# Variants of a minibinder against a Tsukamurella DUF306 protein

The target was a DUF306 domain-containing protein from Tsukamurella.

Target sequence: MTVRGARFAAALLVGAGVLASAQVASAAPVPLVGTQWRFEASGFARTAPMKYAGAPAFFSIKGAGGGGNDGCNVFGMTTVVRGETVTFSGMVSTMRACIRPGASAQFRAAFTGERTVRVTGDRLRVSDGPRAYWDFVAAAPSKR

Starting binder sequence: GRIITVRIRIRSPSGKVLRIRVELSDEGDLRIFDDDTGEEIPESSPIGYSVAPLVLWLLAETQSLDDLPDEPTDVVVELPDDEPVEDEV

In silico complex, binder last:
Amino acid sequence: MTVRGARFAAALLVGAGVLASAQVASAAPVPLVGTQWRFEASGFARTAPMKYAGAPAFFSIKGAGGGGNDGCNVFGMTTVVRGETVTFSGMVSTMRACIRPGASAQFRAAFTGERTVRVTGDRLRVSDGPRAYWDFVAAAPSKR
Amino acid sequence: GRIITVRIRIRSPSGKVLRIRVELSDEGDLRIFDDDTGEEIPESSPIGYSVAPLVLWLLAETQSLDDLPDEPTDVVVELPDDEPVEDEV
């Protein structure tokens, strides 16, 4: 008669106290100030966006001053940040001849007057009340 | 150290021109002057807040600081037409 080895039931420590919950890696919103923002699109409220078709255009806010490259010209401006509002004024820019002046103008239209700003993850929306918006994504700053 | 000098002409929408000299030290100090009068324009002023970021972005585009043009860069600025920047009576 075959005798089978008996396993004694050891008190099993449920190592299942392991709550290896796969946490969704939710990145905190990037900061409005100091982030380099790359322009992607603009439009009017409740309309499909007009995608930006120019050379890469960027801006950043650095305290009371801000600036960027509109895909052709570099520019600077005053930026006053108050909560979810930024007031843009005093823009100055170089005057290079541009292959796509309409695309640069689409981008620069964001940077006058009072705007509402909202950062969600790595994305920024700049709004002119309910009428218009400009959408950006965070980009790595150029080191060169 | 070296001082990089950039000369800028700021042209308002009304056509008025302000001539600016910007000096950047190798320590990163930025100074702005009215190029006609020699008077320093504070960096913490409306003109300073706009000009300093423009110059830094312009320099970031160059591969070499020796490539900067010696001629003034024309720059457009929004100035109020009812208070000219350079008129003092």

Every structure and every effect on binding described here was computed rather than measured.

1. The first mutant carried D74H, in the binder's fourth strand, where Asp74 had no lasting contact with the target. It ranked about level with the starting design, which remained the running best. His74 made no lasting contact either. The binder shifted, and its Asp82 reached target Met95 and Arg96, but the rearrangement brought no predicted advantage.

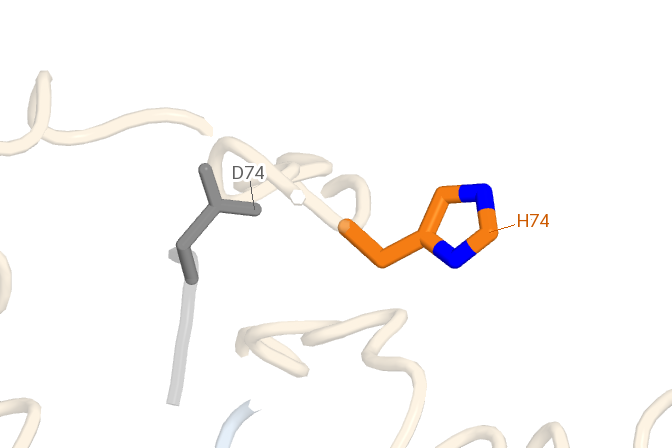
D74H, with the old binder laid onto the new pose, the old side chain gray and the new one orange; target residues, blue in the close-ups, are too distant to be drawn here. In every panel, a dashed line is a polar contact in that particular model; the description keeps to bonds found in a majority of the models.

2. E61W replaced a glutamate in the binder's first helix that hydrogen-bonded to target Asn69 and formed a salt bridge with target Arg96. The result was a predicted loss. The mutant could not be placed reliably on the target, probably because the bulky, neutral indole could not stand in for a carboxylate paired with arginine.

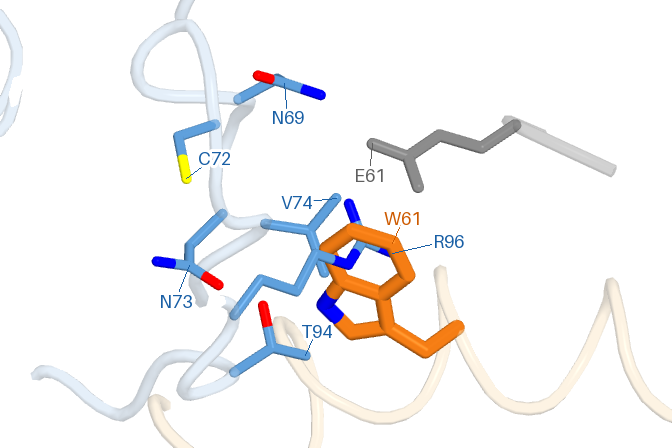
E61W laid onto the earlier pose, near target Asn69, Val74 and Arg96.

3. E61Y put tyrosine in place of the same partner of target Asn69 and Arg96. This mutant ranked worse than the running best, and its binding position was uncertain. Tyrosine can hydrogen-bond but is uncharged, which suggested that a polar tip on a large ring was not enough here.

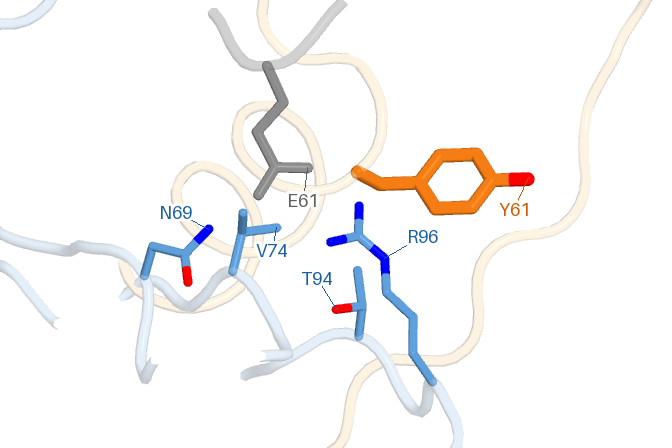
E61Y laid onto the earlier pose, with target Asn69, Val74, Thr94 and Arg96.

4. V51E/V76L changed two binder valines: helical Val51 grazed target Val92, and Val76 in the fourth strand lay against target Met95. The pair was predicted to bind more weakly. No dependable arrangement emerged. A charge near a hydrophobic patch or a larger strand residue could have been responsible, but neither change was tested alone.

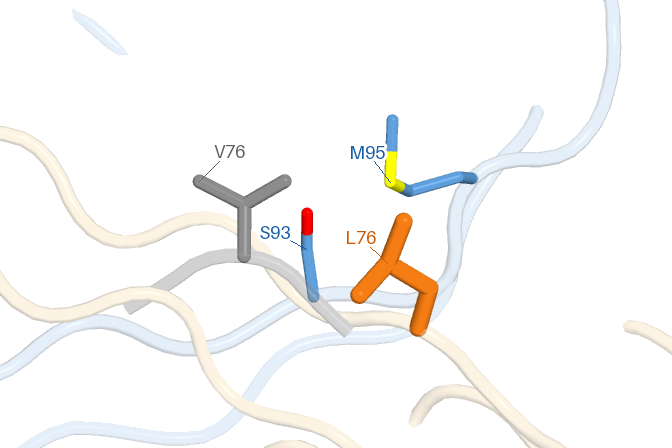
V76L laid onto the earlier pose, beside target Ser93 and Met95.

5. S50H/W57Q altered the binder's helix at two points. Ser50 touched target Met77 and Val92 and hydrogen-bonded to the Gly90 backbone, while Trp57 covered target Gln36, Phe58, Gly67 and Gly68 and hydrogen-bonded to the Gly67 backbone. The modelled interface deteriorated, leaving no trustworthy placement. Glycines expose a flat stretch of backbone that suits an aromatic ring, so losing the indole was a plausible cause, although His50 may have contributed.

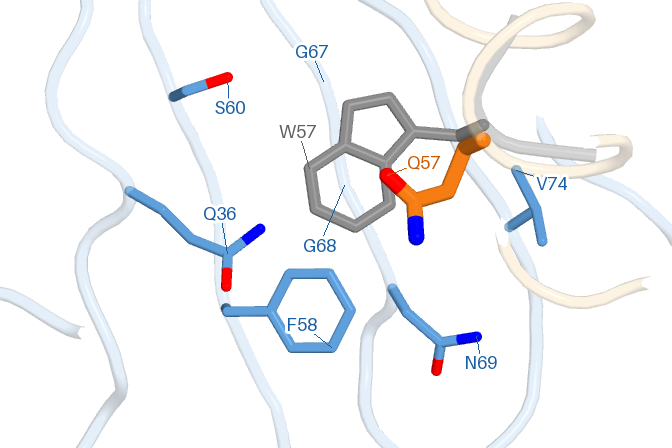
W57Q with target residues including Gln36, Phe58, Gly67 and Gly68.

6. L58W/T62W introduced tryptophans at binder Leu58, a helix residue resting on target Val74, and Thr62, a loop residue without a regular target partner. The mutant was inferior by the score. Its position on the target was unresolved. Crowding by one or both rings seemed possible, but their effects could not be separated.

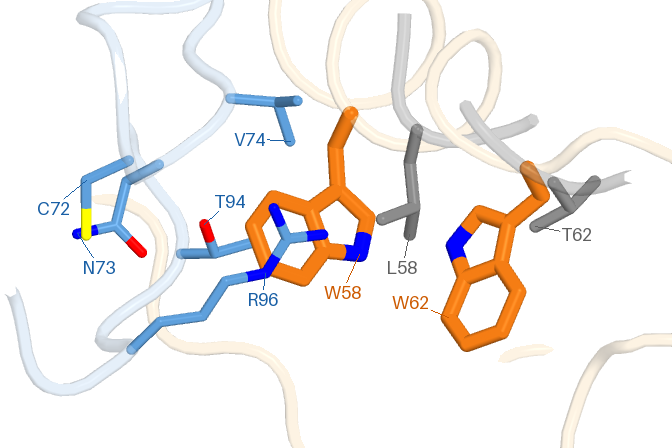
L58W/T62W laid onto the earlier pose, near target Asn73, Val74, Thr94 and Arg96.

7. P46D replaced a proline early in the binder's helix that only brushed target Thr78. It ranked worse, and no reliable complex was obtained. So marginal a contact did not explain the result; the rigid proline may instead have helped shape the binder.

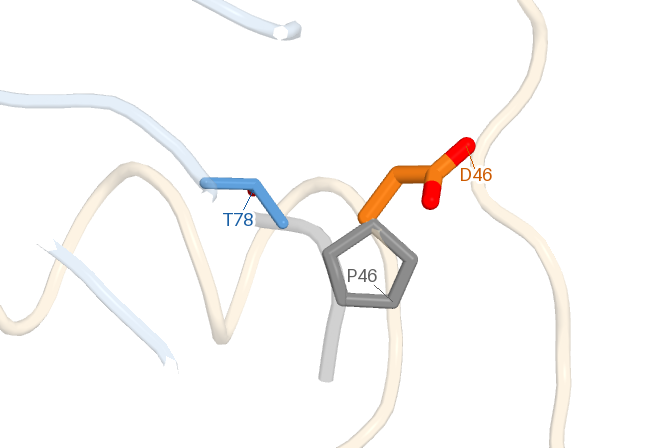
P46D beside target Thr78.

8. P80M changed the loop after the binder's fourth strand, where Pro80 had no persistent target contact. A large predicted gain followed, and this mutant became the running best. In a shifted pose, Met80 lay against target Met91 and Ser93 and formed a backbone-to-backbone hydrogen bond with Met91. Binder Glu78 made a similar bond with target Ser93, and binder Val77 reached Ser93 and Thr94. Proline lacks an amide hydrogen and restricts the chain, so replacing it probably let this segment pair with the target like a strand.

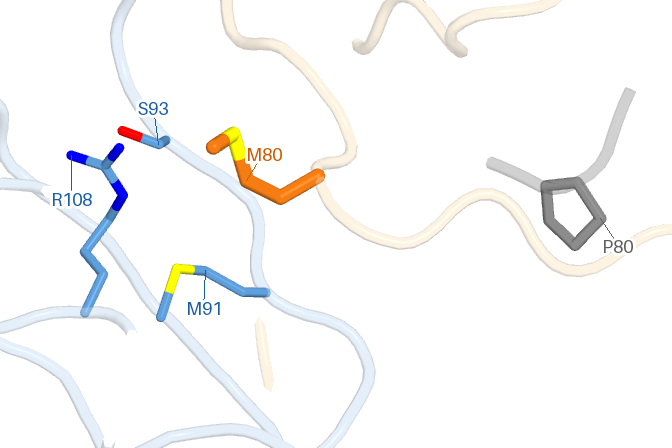
P80M, with the old binder laid onto the new pose, near target Met91, Ser93 and Arg108.

9. S50R was made on the P80M background, where binder Ser50 touched target Met77 and hydrogen-bonded to the Gly90 backbone. Predicted binding was essentially unchanged, and the change was not kept. Arg50 preserved both interactions and also leaned on target Gly90 and Val92, while binder Tyr49 traded target Thr78 for Gly65. The flexible side chain apparently fitted without adding a net benefit.

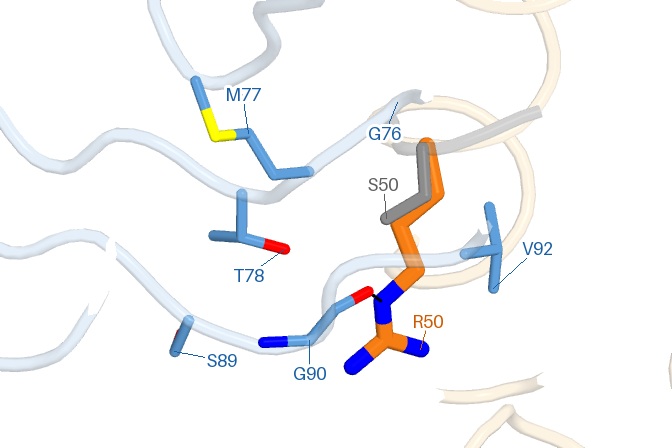
S50R among target residues including Met77, Gly90 and Val92.

10. M80V shortened the binder side chain that lay against target Met91 and Ser93. The mutant was predicted to bind more weakly than the running best. Val80 retained the backbone bond and the packing with Met91 but no longer reached Ser93. This suggested that methionine contributed through its length as well as by displacing proline.

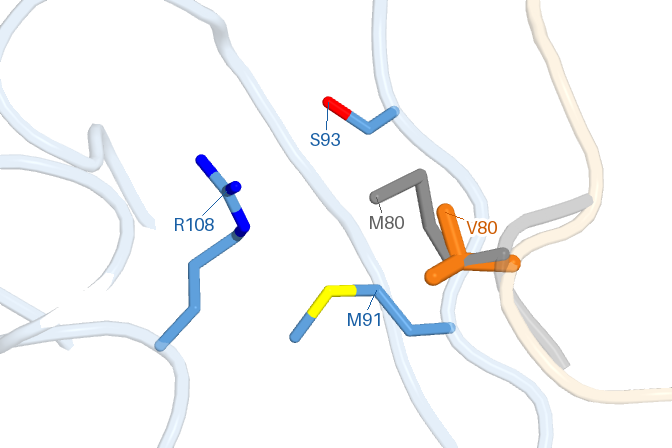
M80V with target Met91, Ser93 and Arg108.

11. E61Q exchanged the acid for an amide at binder Glu61, which now touched target Val74 as well as Asn69 and Arg96. The predicted loss was large, and the binder had no well-defined placement. Glutamine is nearly the same size as glutamate and still hydrogen-bonds. Together with the two aromatic mutants, it pointed to the negative charge facing Arg96 as the likely requirement.

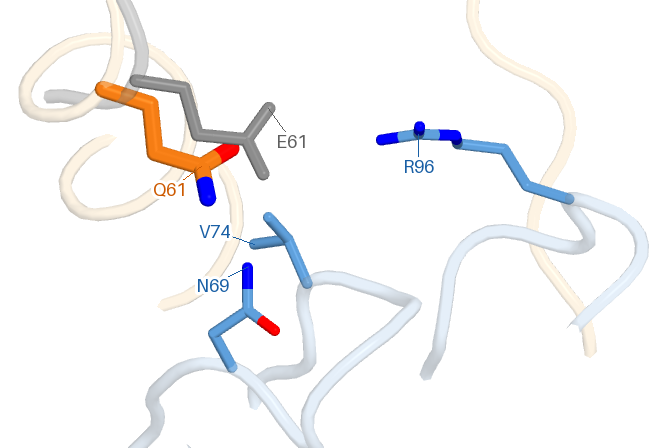
E61Q with target Asn69, Val74 and Arg96.

12. E78M changed a binder loop residue that bonded backbone to backbone with target Ser93 and rested against target Met95. The modelled interface improved, making P80M/E78M the running best. Met78 kept the same partners; elsewhere, binder Tyr49 gained target Gly65 and binder Glu61 lost target Val74. The contacts offered no clear explanation, though a nonpolar chain plausibly suited Met95 better than a carboxylate did.

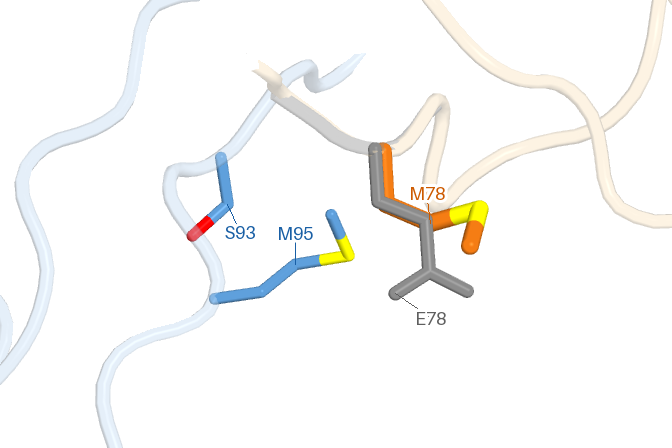
E78M beside target Ser93 and Met95.

13. S50I placed isoleucine at the binder serine that met target Met77 and the Gly90 backbone. This mutant ranked far worse and could not be positioned with confidence. Isoleucine branches close to the helix and has no side-chain hydrogen-bond donor, and either feature could have spoiled the fit.

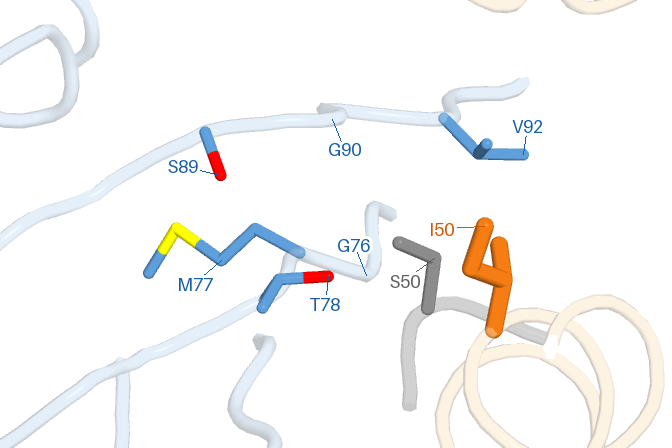
S50I with target residues including Gly76, Met77 and Gly90.

14. S50R/L79S combined a change at binder Ser50, still touching target Met77 and Gly90, with one at loop residue Leu79, which contacted target Gly90 and Val92. The mutant was predicted to bind more tightly and became the running best. Arg50 lay along target Gly76, Met77 and Gly90 and kept the bond to the Gly90 backbone, whereas Ser79 had no stable target contact. The backbone pairing also slid, so that binder Val76 bonded to target Ser93 and binder Met78 to target Met91. S50R alone had been neutral on an earlier background, so removing leucine may have made room for arginine, but L79S was never isolated.

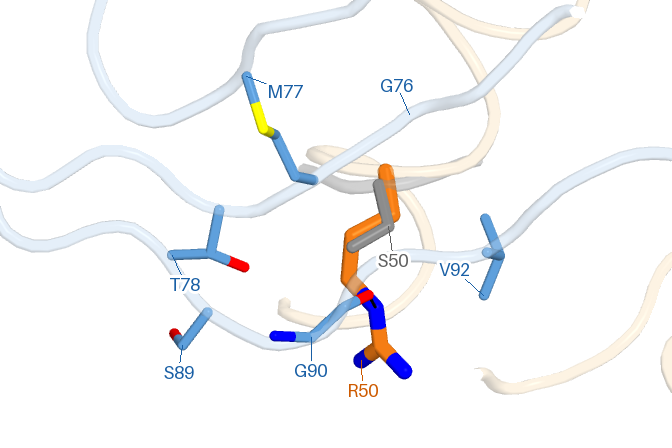
S50R in the double mutant, near target Gly76, Met77, Gly90 and Val92.

15. P53R replaced the binder's helical proline that sat against target Gly65 and Gly66. The modelled interface deteriorated sharply. No convincing placement remained, probably because the close approach to these glycines left little space for a long, charged side chain.

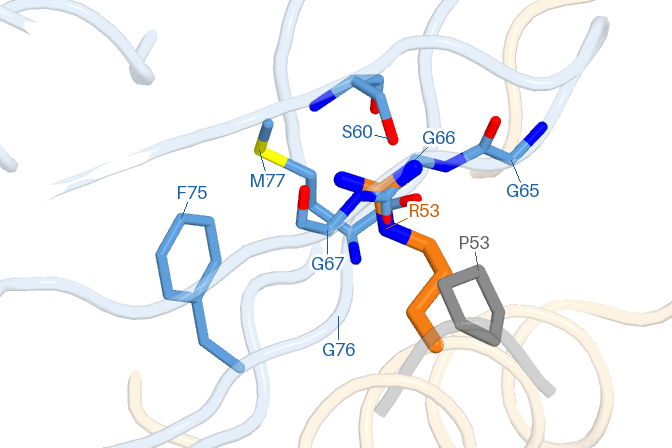
P53R laid onto the earlier pose, near target Gly65, Gly66, Gly67 and Phe75.

16. R50W substituted tryptophan for the binder arginine that spanned target Gly76, Met77 and Gly90. By the score it was far inferior to the running best, and its binding position was unclear. Serine and arginine had both hydrogen-bonded to the Gly90 backbone. The rigid indole, despite having a donor, may have been unable to fit and make that bond.

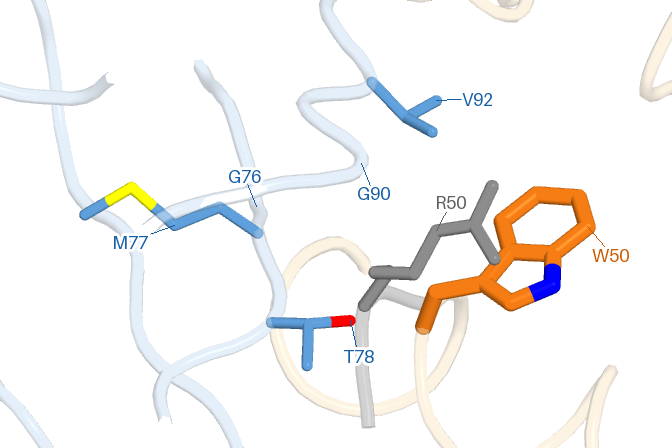
R50W with target Gly76, Met77, Thr78, Gly90 and Val92.

17. M78P put proline at binder Met78, which touched target Met91 and Ser93 and shared a backbone hydrogen bond with Met91. The change gave a predicted loss. Pro78 only skimmed Met91, and the bond was gone. Its missing amide hydrogen probably interrupted the pairing, while its short ring offered less packing surface.

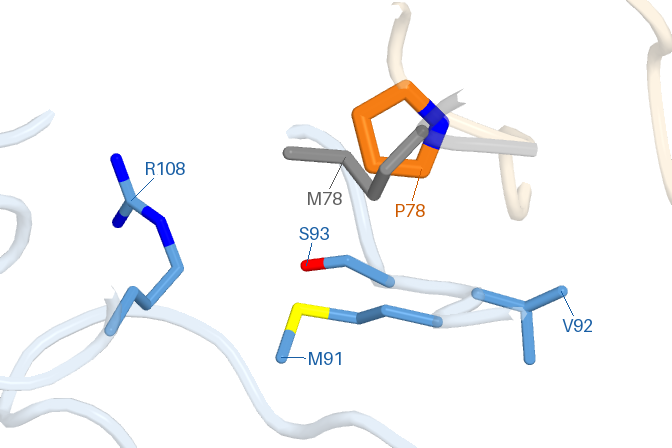
M78P with target Met91, Val92, Ser93 and Arg108.

The best design overall was mutant 14, carrying S50R/E78M/L79S/P80M. It ranked far better than the start, and its interface was predicted with confidence.

Final binder sequence: GRIITVRIRIRSPSGKVLRIRVELSDEGDLRIFDDDTGEEIPESSPIGYRVAPLVLWLLAETQSLDDLPDEPTDVVVMSMDDEPVEDEV

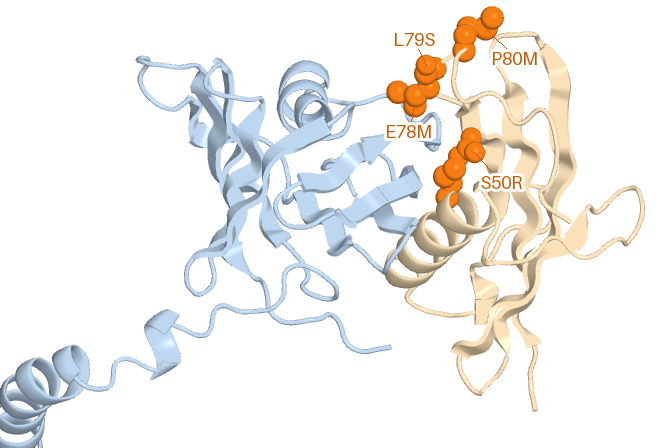
The whole final complex, with the target pale blue, the binder pale orange and the side chains that differ from the start as orange spheres.

Against this target, the predictions favored a binder helix lying across the glycine-rich strands. It carried compact Pro53 against target Gly65 and Gly66, aromatic Trp57 over Gly67 and Gly68, and nonpolar Leu54 and Leu58 around target Val74, although the tryptophan and leucines were never changed singly. Binder position 61 did best with a negative charge facing target Arg96, and position 50 with serine or arginine, able to donate a hydrogen bond to the target's Gly90 backbone.

The predictions also favored an extended binder segment pairing its backbone with target Met91 and Ser93, finally through positions 78 and 76. Methionine was the preferred residue tried at binder positions 78 and 80, though Met80 was no longer among the final contacts. The things to avoid, by these predictions, were proline at 78 or 80, a neutral residue at 61, isoleucine or tryptophan at 50, and a long, charged side chain at 53.